The target is a gamma-glutamyl AIG2-like cyclotransferase from Leeuwenhoekiella.

Target sequence: MAFLFTYGSLQNIKIQKELFGRKLEGKKDILKKYRLGTIKIPENHPQAKTYFIAIYTGDKYDQIAGSVYELQDFELALADEYEGSSYERKIITLASNTKANIYCEIQKNNID

Starting minibinder: NPLPRGYRMTKKELKEAQEFLEKNPDEAESAARELLKSVGVSVSDLDPDQFREFAEYAAFGILNGTLEDVPHYFGP

This is the structural model for those sequences.
Amino acid sequence: MAFLFTYGSLQNIKIQKELFGRKLEGKKDILKKYRLGTIKIPENHPQAKTYFIAIYTGDKYDQIAGSVYELQDFELALADEYEGSSYERKIITLASNTKANIYCEIQKNNID
Amino acid sequence: NPLPRGYRMTKKELKEAQEFLEKNPDEAESAARELLKSVGVSVSDLDPDQFREFAEYAAFGILNGTLEDVPHYFGP
Repeated sequence: MAFLFTYGSLQNIKIQKELFGRKLEGKKDILKKYRLGTIKIPENHPQAKTYFIAIYTGDKYDQIAGSVYELQDFELALADEYEGSSYERKIITLASNTKANIYCEIQKNNID
Repeated sequence: NPLPRGYRMTKKELKEAQEFLEKNPDEAESAARELLKSVGVSVSDLDPDQFREFAEYAAFGILNGTLEDVPHYFGP
């Protein structure tokens, strides 16, 4: 069991039913020190599609509103497949003090 | 069929949204700008095709009374 904070389409009940086979019970929450940016992800369309992405800023005035859901481990794996490799997933403490997984900007690390 | 990323309008819904945007450009585009502002995304981060796509979803939101959900169609 793990918590997932989502600021996007995983909040949609149609998507939840198609992806997880059930409606999720969620609670509103806030991800602090992040702002939304944009990313283009290649698709089987004539143009790459734009999506929102959480970007860490460290600024106490930056925040993202979203919802938190409790998922089974296999459901979190389904979410990873759905969101794809353009996002990093990591655990962050939300404004409610809930520790939750979020999809965010991939951080470039120094070379090993 | 793998589940496509994000929410997608059907062909019929998209046509209706595009017709609304064409007939009501000021209303749909103003709604799009307000929604982007409410989630902290600068309009300047979008090229014209990206903004039009968002405005089509804003039009869809107006038609269905679901404007608040429109930014969710674009993220994890």

Every structure and binding outcome we discuss is computed rather than measured.

## Trial 1: positions 5 and 76

We begin by swapping the binder's Arg5 to Ser and Pro76 to Val. Predicted binding is much weaker. Arg5 lies against the target's Ile41 and Tyr51 and hydrogen-bonds to the Glu83 backbone, while serine only grazes Ile15. Pro76, the binder's last residue, makes backbone hydrogen bonds with the target's Thr6, Tyr7 and Gly8; valine leaves these for Phe52. Either loss could matter, and we keep the starting design.

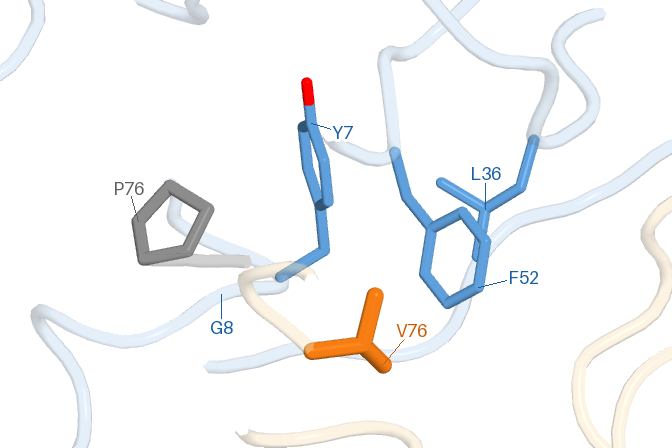
Pro76 to Val near the target's Tyr7, Gly8 and Phe52, with the old binder overlaid on the new pose, the old side chain gray, the new orange and target residues blue. In every panel, a dashed line is a polar contact in that particular model; some don't hold up in repeat predictions, and the text doesn't count them.

## Trial 2: positions 4 and 39

Next come Pro4 to Gln and Val39 to Ile, and the result is a predicted gain. Isoleucine meets the same hydrophobic pair as valine, the target's Leu36 and Phe52, and glutamine only brushes the surface. Elsewhere the binder gains some contacts and loses others, so the cause is unclear. Both swaps go into the current lead.

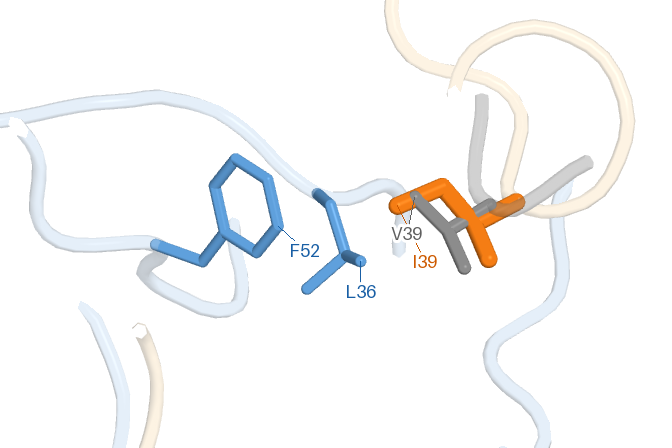
Val39 to Ile beside the target's Leu36 and Phe52.

## Trial 3: positions 7 and 41

With the binder's Tyr7 to Met and Val41 to Phe, predicted affinity is far lower. Methionine keeps the target's Ile15 and adds Asn12. The new ring spreads from the target's Leu36 onto Gly37, Thr38 and Phe52, but the salt bridge from binder Asp47 to target Lys40 disappears. Touching more of the target need not mean fitting it better.

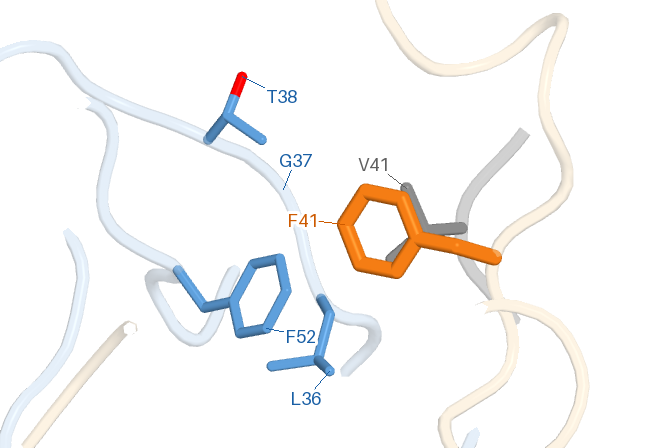
Val41 to Phe among the target's Leu36, Gly37, Thr38 and Phe52.

## Trial 4: positions 3, 5 and 45

Now we take Leu3 to Tyr, Arg5 to Phe and Asp45 to His. By the model, this binder is much less likely to bind. Position 3 leaves the target's Glu18 and Leu19 for Lys14 and Ile15. Phenylalanine stays near the target's Glu83, but lacks arginine's charge and its hydrogen bond to Asn44. Position 45 loses a backbone hydrogen bond to the target's Thr38. We cannot divide the blame.

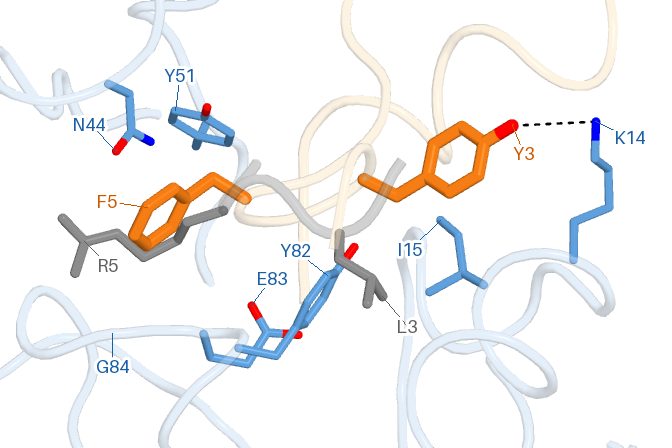
Arg5 to Phe and Leu3 to Tyr, with the target's Lys14, Ile15, Asn44, Tyr51 and Glu83.

## Trial 5: position 50

Here is a single swap, Gln50 to Ser, in the binder's third helix. Predicted binding is stronger. Glutamine stretches across the target's Lys40, Lys49 and Thr50, whereas serine touches only Thr50 and hydrogen-bonds to it. A short polar side chain seems to suit this spot, though the binder's Arg5 also picks up contacts with target Glu43 and Tyr51. Ser50 joins the current lead.

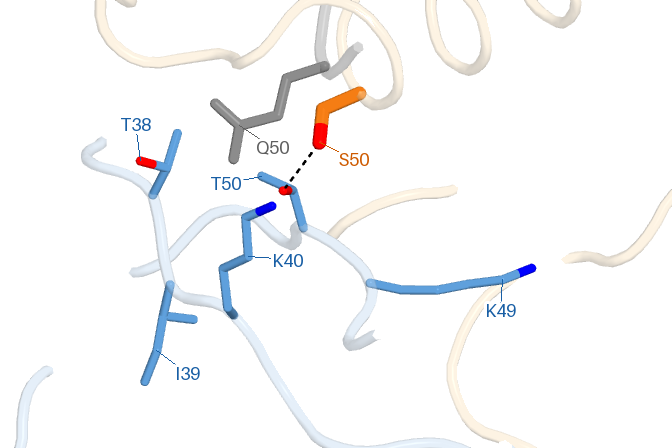
Gln50 to Ser near the target's Lys40, Lys49 and Thr50.

## Trial 6: positions 39 and 41

Pairing Ile39 to Met with Val41 to Phe brings a large predicted loss. Both positions still meet the target's Leu36 and Phe52, and the ring adds Gly37, so the contacts explain little. Phe41 has now appeared in two much weaker predictions. That suggests it is too bulky, but we never see it alone.

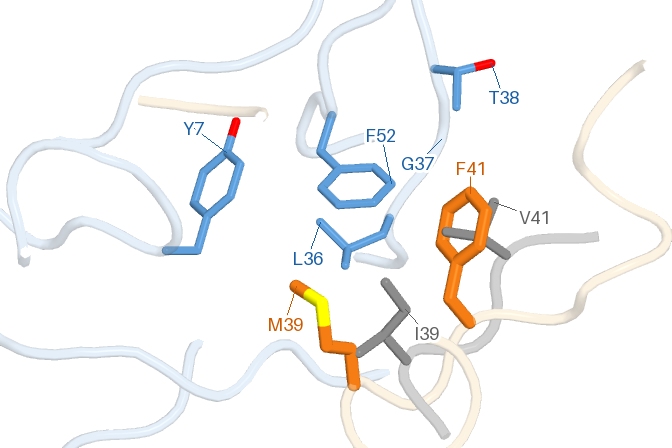
Val41 to Phe and Ile39 to Met around the target's Leu36, Gly37 and Phe52.

## Trial 7: positions 39, 72 and 76

This trial returns Ile39 to Val and adds His72 to Tyr and Pro76 to Ala. Predicted affinity is higher. Valine keeps the target's Leu36 but lets go of Phe52. Tyrosine, like histidine, rests on the target's Gly8 and Gln11 and bonds backbone to backbone with Ser9. Alanine touches less than proline, yet holds the backbone hydrogen bonds to target Thr6 and Tyr7.

Meanwhile the binder's Arg5 gains a hydrogen bond to target Tyr87, perhaps using room that proline vacates. No single swap can take the credit, and all three enter the current lead.

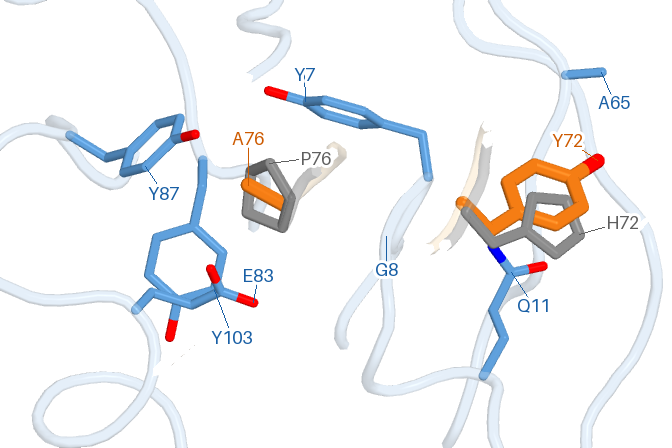
Pro76 to Ala and His72 to Tyr, with the target's Tyr7, Gly8, Gln11 and Tyr87.

## Trial 8: positions 6 and 75

What about Gly6 to Arg with Gly75 to Leu? The model makes binding far less likely. Arginine forms a salt bridge with the target's Glu43, but glycine's backbone hydrogen bond to Tyr82 is gone. Leucine presses on the target's Gly8 and Phe52, which glycine only skims. The binder sits differently, and its Arg5 loses target Ile41 and a backbone bond to Tyr51. One or both loop sites may lack room for a large side chain.

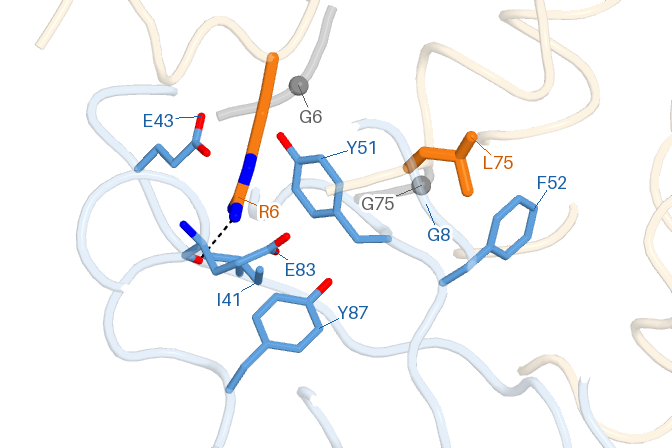
Gly6 to Arg and Gly75 to Leu near the target's Gly8, Glu43, Tyr51 and Phe52, with the old binder overlaid on the new pose.

## Trial 9: position 50

Ser50 to Lys makes predicted binding much weaker. Lysine gives up serine's hydrogen bond to the target's Thr50, finds one to Thr38, and lies against Lys40. The binder's Asp47 loses its salt bridge to that same Lys40. Plausibly, a long positive side chain beside the target's own lysine disturbs the pairing.

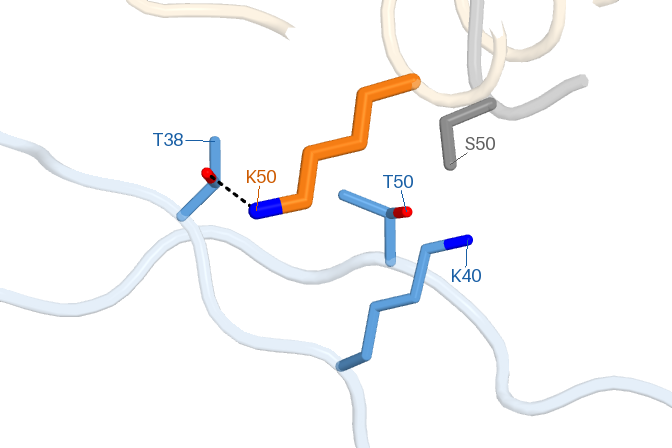
Ser50 to Lys among the target's Thr38, Lys40 and Thr50.

## Trial 10: position 6

Gly6 to Leu, on its own, gives a large predicted loss. Leucine touches the target's Glu18, but the backbone hydrogen bond to Tyr82 goes, and neighbouring binder Arg5 comes off target Ile41 and Tyr51. Glycine can adopt backbone angles that other residues find costly, and this loop may need that freedom.

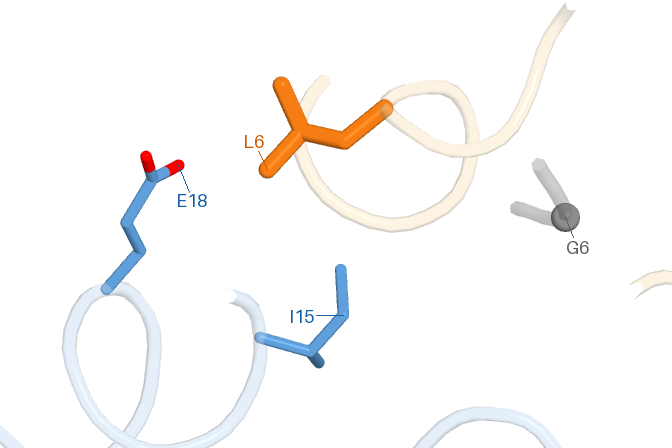
Gly6 to Leu near the target's Ile15 and Glu18, with the old binder overlaid on the new pose.

## Trial 11: position 76

When we swap Ala76 to Leu, predicted affinity falls sharply. The binder's tail abandons its hydrogen bonds to the target's Thr6 and Tyr7 and its contact with Tyr87, bonding to Ser9 and leaning on Phe52 instead. The whole binder moves, and its Leu3 leaves target Leu19 and Tyr82. Valine also strayed toward Phe52, so this site seems to accept compact alanine or proline but not a branched side chain.

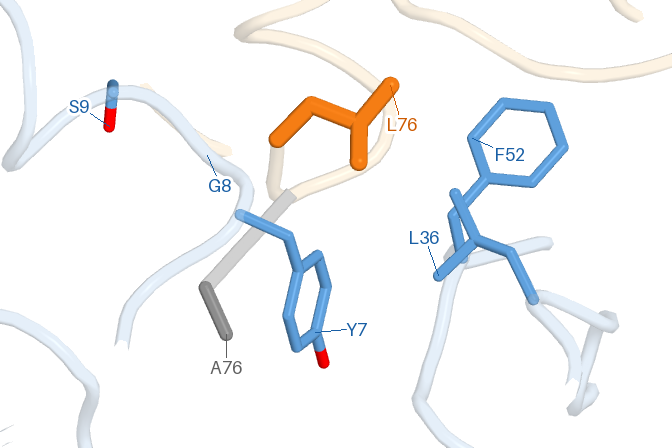
Ala76 to Leu beside the target's Tyr7, Ser9 and Phe52, with the old binder overlaid on the new pose.

## Trial 12: positions 3 and 74

The next pair is Leu3 to Glu and Phe74 to Val. Predicted binding is far weaker. Leucine nestles against the target's Glu18, Leu19 and Tyr82, while glutamate finds no lasting partner, possibly repelled by Glu18. Valine preserves the backbone hydrogen bond and contact with the target's Phe52, and adds Tyr51. Position 3 shows the clearer damage, though losing the ring at 74 could also count.

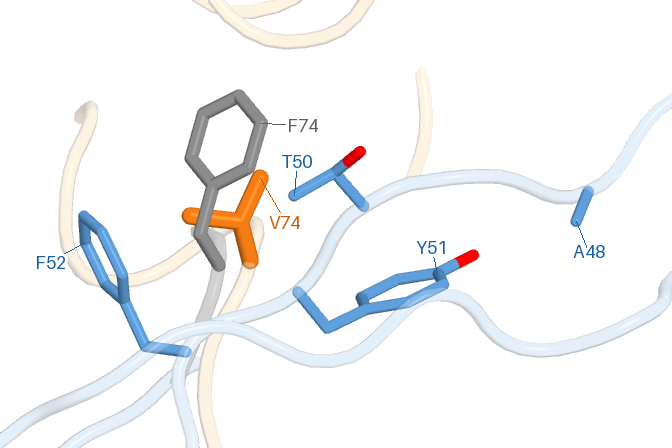
Phe74 to Val beside the target's Tyr51 and Phe52.

## Trial 13: positions 5, 57 and 75

With Arg5 to Leu, Tyr57 to Ser and Gly75 to Tyr, the binder is much less likely to bind, by the model. Arginine's salt bridge to the target's Glu83 and its hydrogen bonds to Tyr51 and Tyr87 give way to a simple contact with Ile15. Position 57 has no stable target partner either way. Tyr75 pushes against the target's Tyr7, Gly8 and Phe52, and the binder repositions. Lost polar bonds and added bulk are both plausible causes.

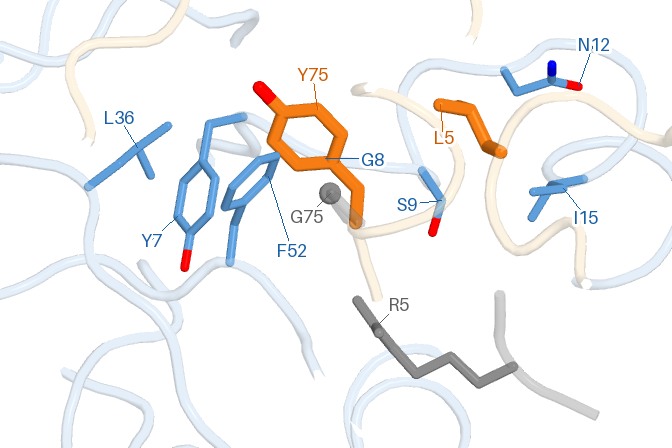
Arg5 to Leu and Gly75 to Tyr near the target's Tyr7, Gly8, Ile15 and Phe52, with the old binder overlaid on the new pose.

## Trial 14: position 7

Swapping the binder's Tyr7 to Glu lowers predicted affinity. Tyrosine only grazes the target's Ser9, Asn12 and Ile15, and glutamate makes no persistent contact. The effect may be indirect: binder Arg5 loses target Ile41 and its backbone bond to Tyr51, and binder Gly6 loses its bond to target Tyr82. Tyrosine may help hold this loop in shape.

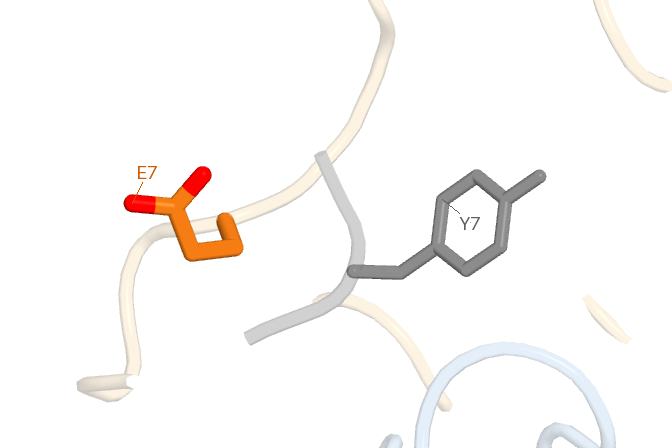
Tyr7 to Glu, with the old binder overlaid on the new pose and no target residue near enough to draw.

## Trial 15: positions 50 and 75

Ser50 to Pro together with Gly75 to Ala produces a large predicted loss. Proline touches the target's Thr38 but cannot supply serine's hydrogen bond to Thr50, and it can strain a helix. Alanine meets the target's Gly8 and Ser9, and the binder settles in a different position. Even a methyl group may be too much at 75, but proline could equally be responsible.

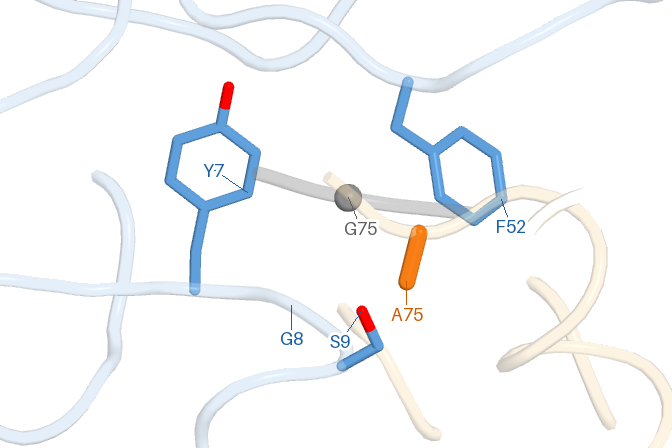
Gly75 to Ala near the target's Tyr7, Gly8, Ser9 and Phe52.

## Trial 16: positions 45, 72 and 76

We combine Asp45 to Ala, Tyr72 to Thr and Ala76 to Leu, and predicted binding is much weaker. Position 45 stays at the fringe, near the target's Thr38. Threonine loses tyrosine's contacts with target Gly8 and Gln11 and the backbone bond to Ser9. Leu76 again leaves target Thr6 and Tyr87 as the binder moves. Since that swap alone causes a large predicted loss, we learn little about the other two.

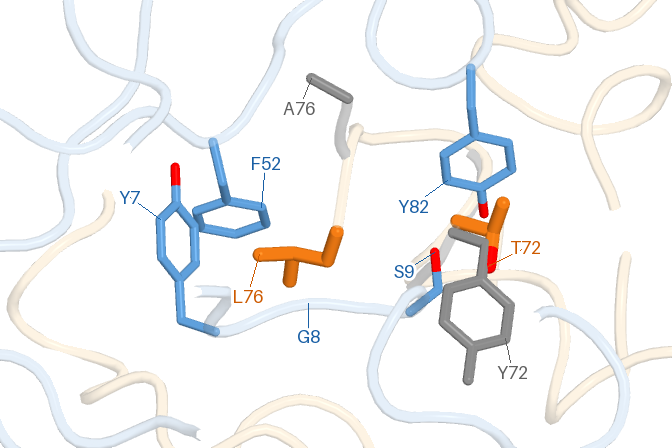
Ala76 to Leu and Tyr72 to Thr near the target's Tyr7, Ser9, Phe52 and Tyr82, with the old binder overlaid on the new pose.

## Trial 17: position 45

For Asp45 to Phe, predicted affinity is far lower. Aspartate merely brushes the target's Thr38, while the ring lies against Arg35. The binder changes its seating, with its Leu3 leaving target Leu19 and Tyr82, and its Arg5 leaving target Ile41. A new contact at the edge seems to cost established ones elsewhere.

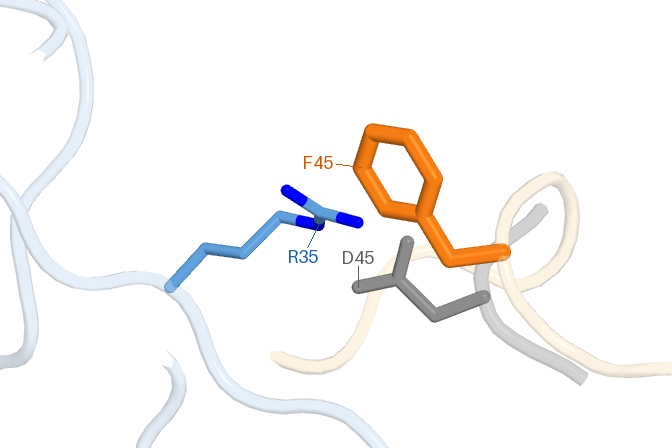
Asp45 to Phe beside the target's Arg35, with the old binder overlaid on the new pose.

## What this target wants

The best design overall comes from trial 7. It differs from the start by Pro4 to Gln, Gln50 to Ser, His72 to Tyr and Pro76 to Ala. Its predicted binding is much stronger than the starting design's, and the model is confident in its interface.

Final sequence: NPLQRGYRMTKKELKEAQEFLEKNPDEAESAARELLKSVGVSVSDLDPDSFREFAEYAAFGILNGTLEDVPYYFGA

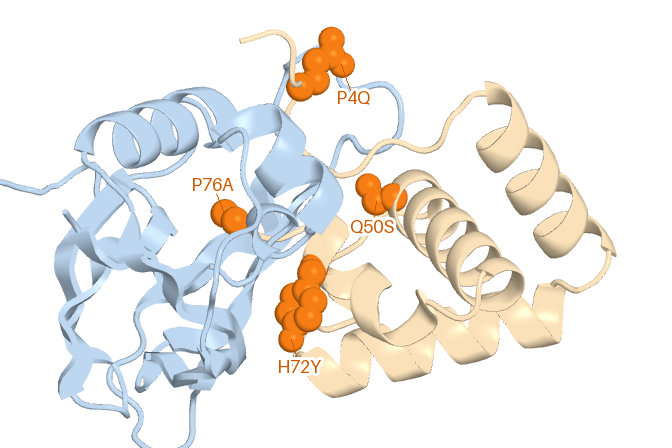
The final complex, with the target pale blue, the binder pale orange and side chains that differ from the start as orange spheres.

In the binder's opening loop, the predictions favor hydrophobic Leu3 against target Glu18, Leu19 and Tyr82, and long, positive Arg5 reaching target Tyr51, Glu83 and Tyr87. They favor glycine at 6, bonding to target Tyr82, and tyrosine over glutamate at 7.

In the middle, they favor covering the target's Leu36 and Phe52 with the binder's hydrophobic Leu36, Val39, Val41 and Phe54. Alongside, acidic Asp47 pairs with target Lys40, and small, polar Ser50 bonds to target Thr50.

At the tail, they favor backbone hydrogen bonds: from aromatic Tyr72 and Phe74 to target Ser9 and Phe52 respectively, and from compact Ala76 to target Thr6 and Tyr7.

The clearest things to avoid, by these predictions, are leucine at binder positions 6 or 76, phenylalanine at 45 and lysine at 50. Replacing Leu3, Arg5 or Gly75, or enlarging Val41, also looks unfavorable, though those swaps only appear in combinations. The predictions favor side chains that leave the existing hydrogen bonds in place over larger ones that simply reach more of the target.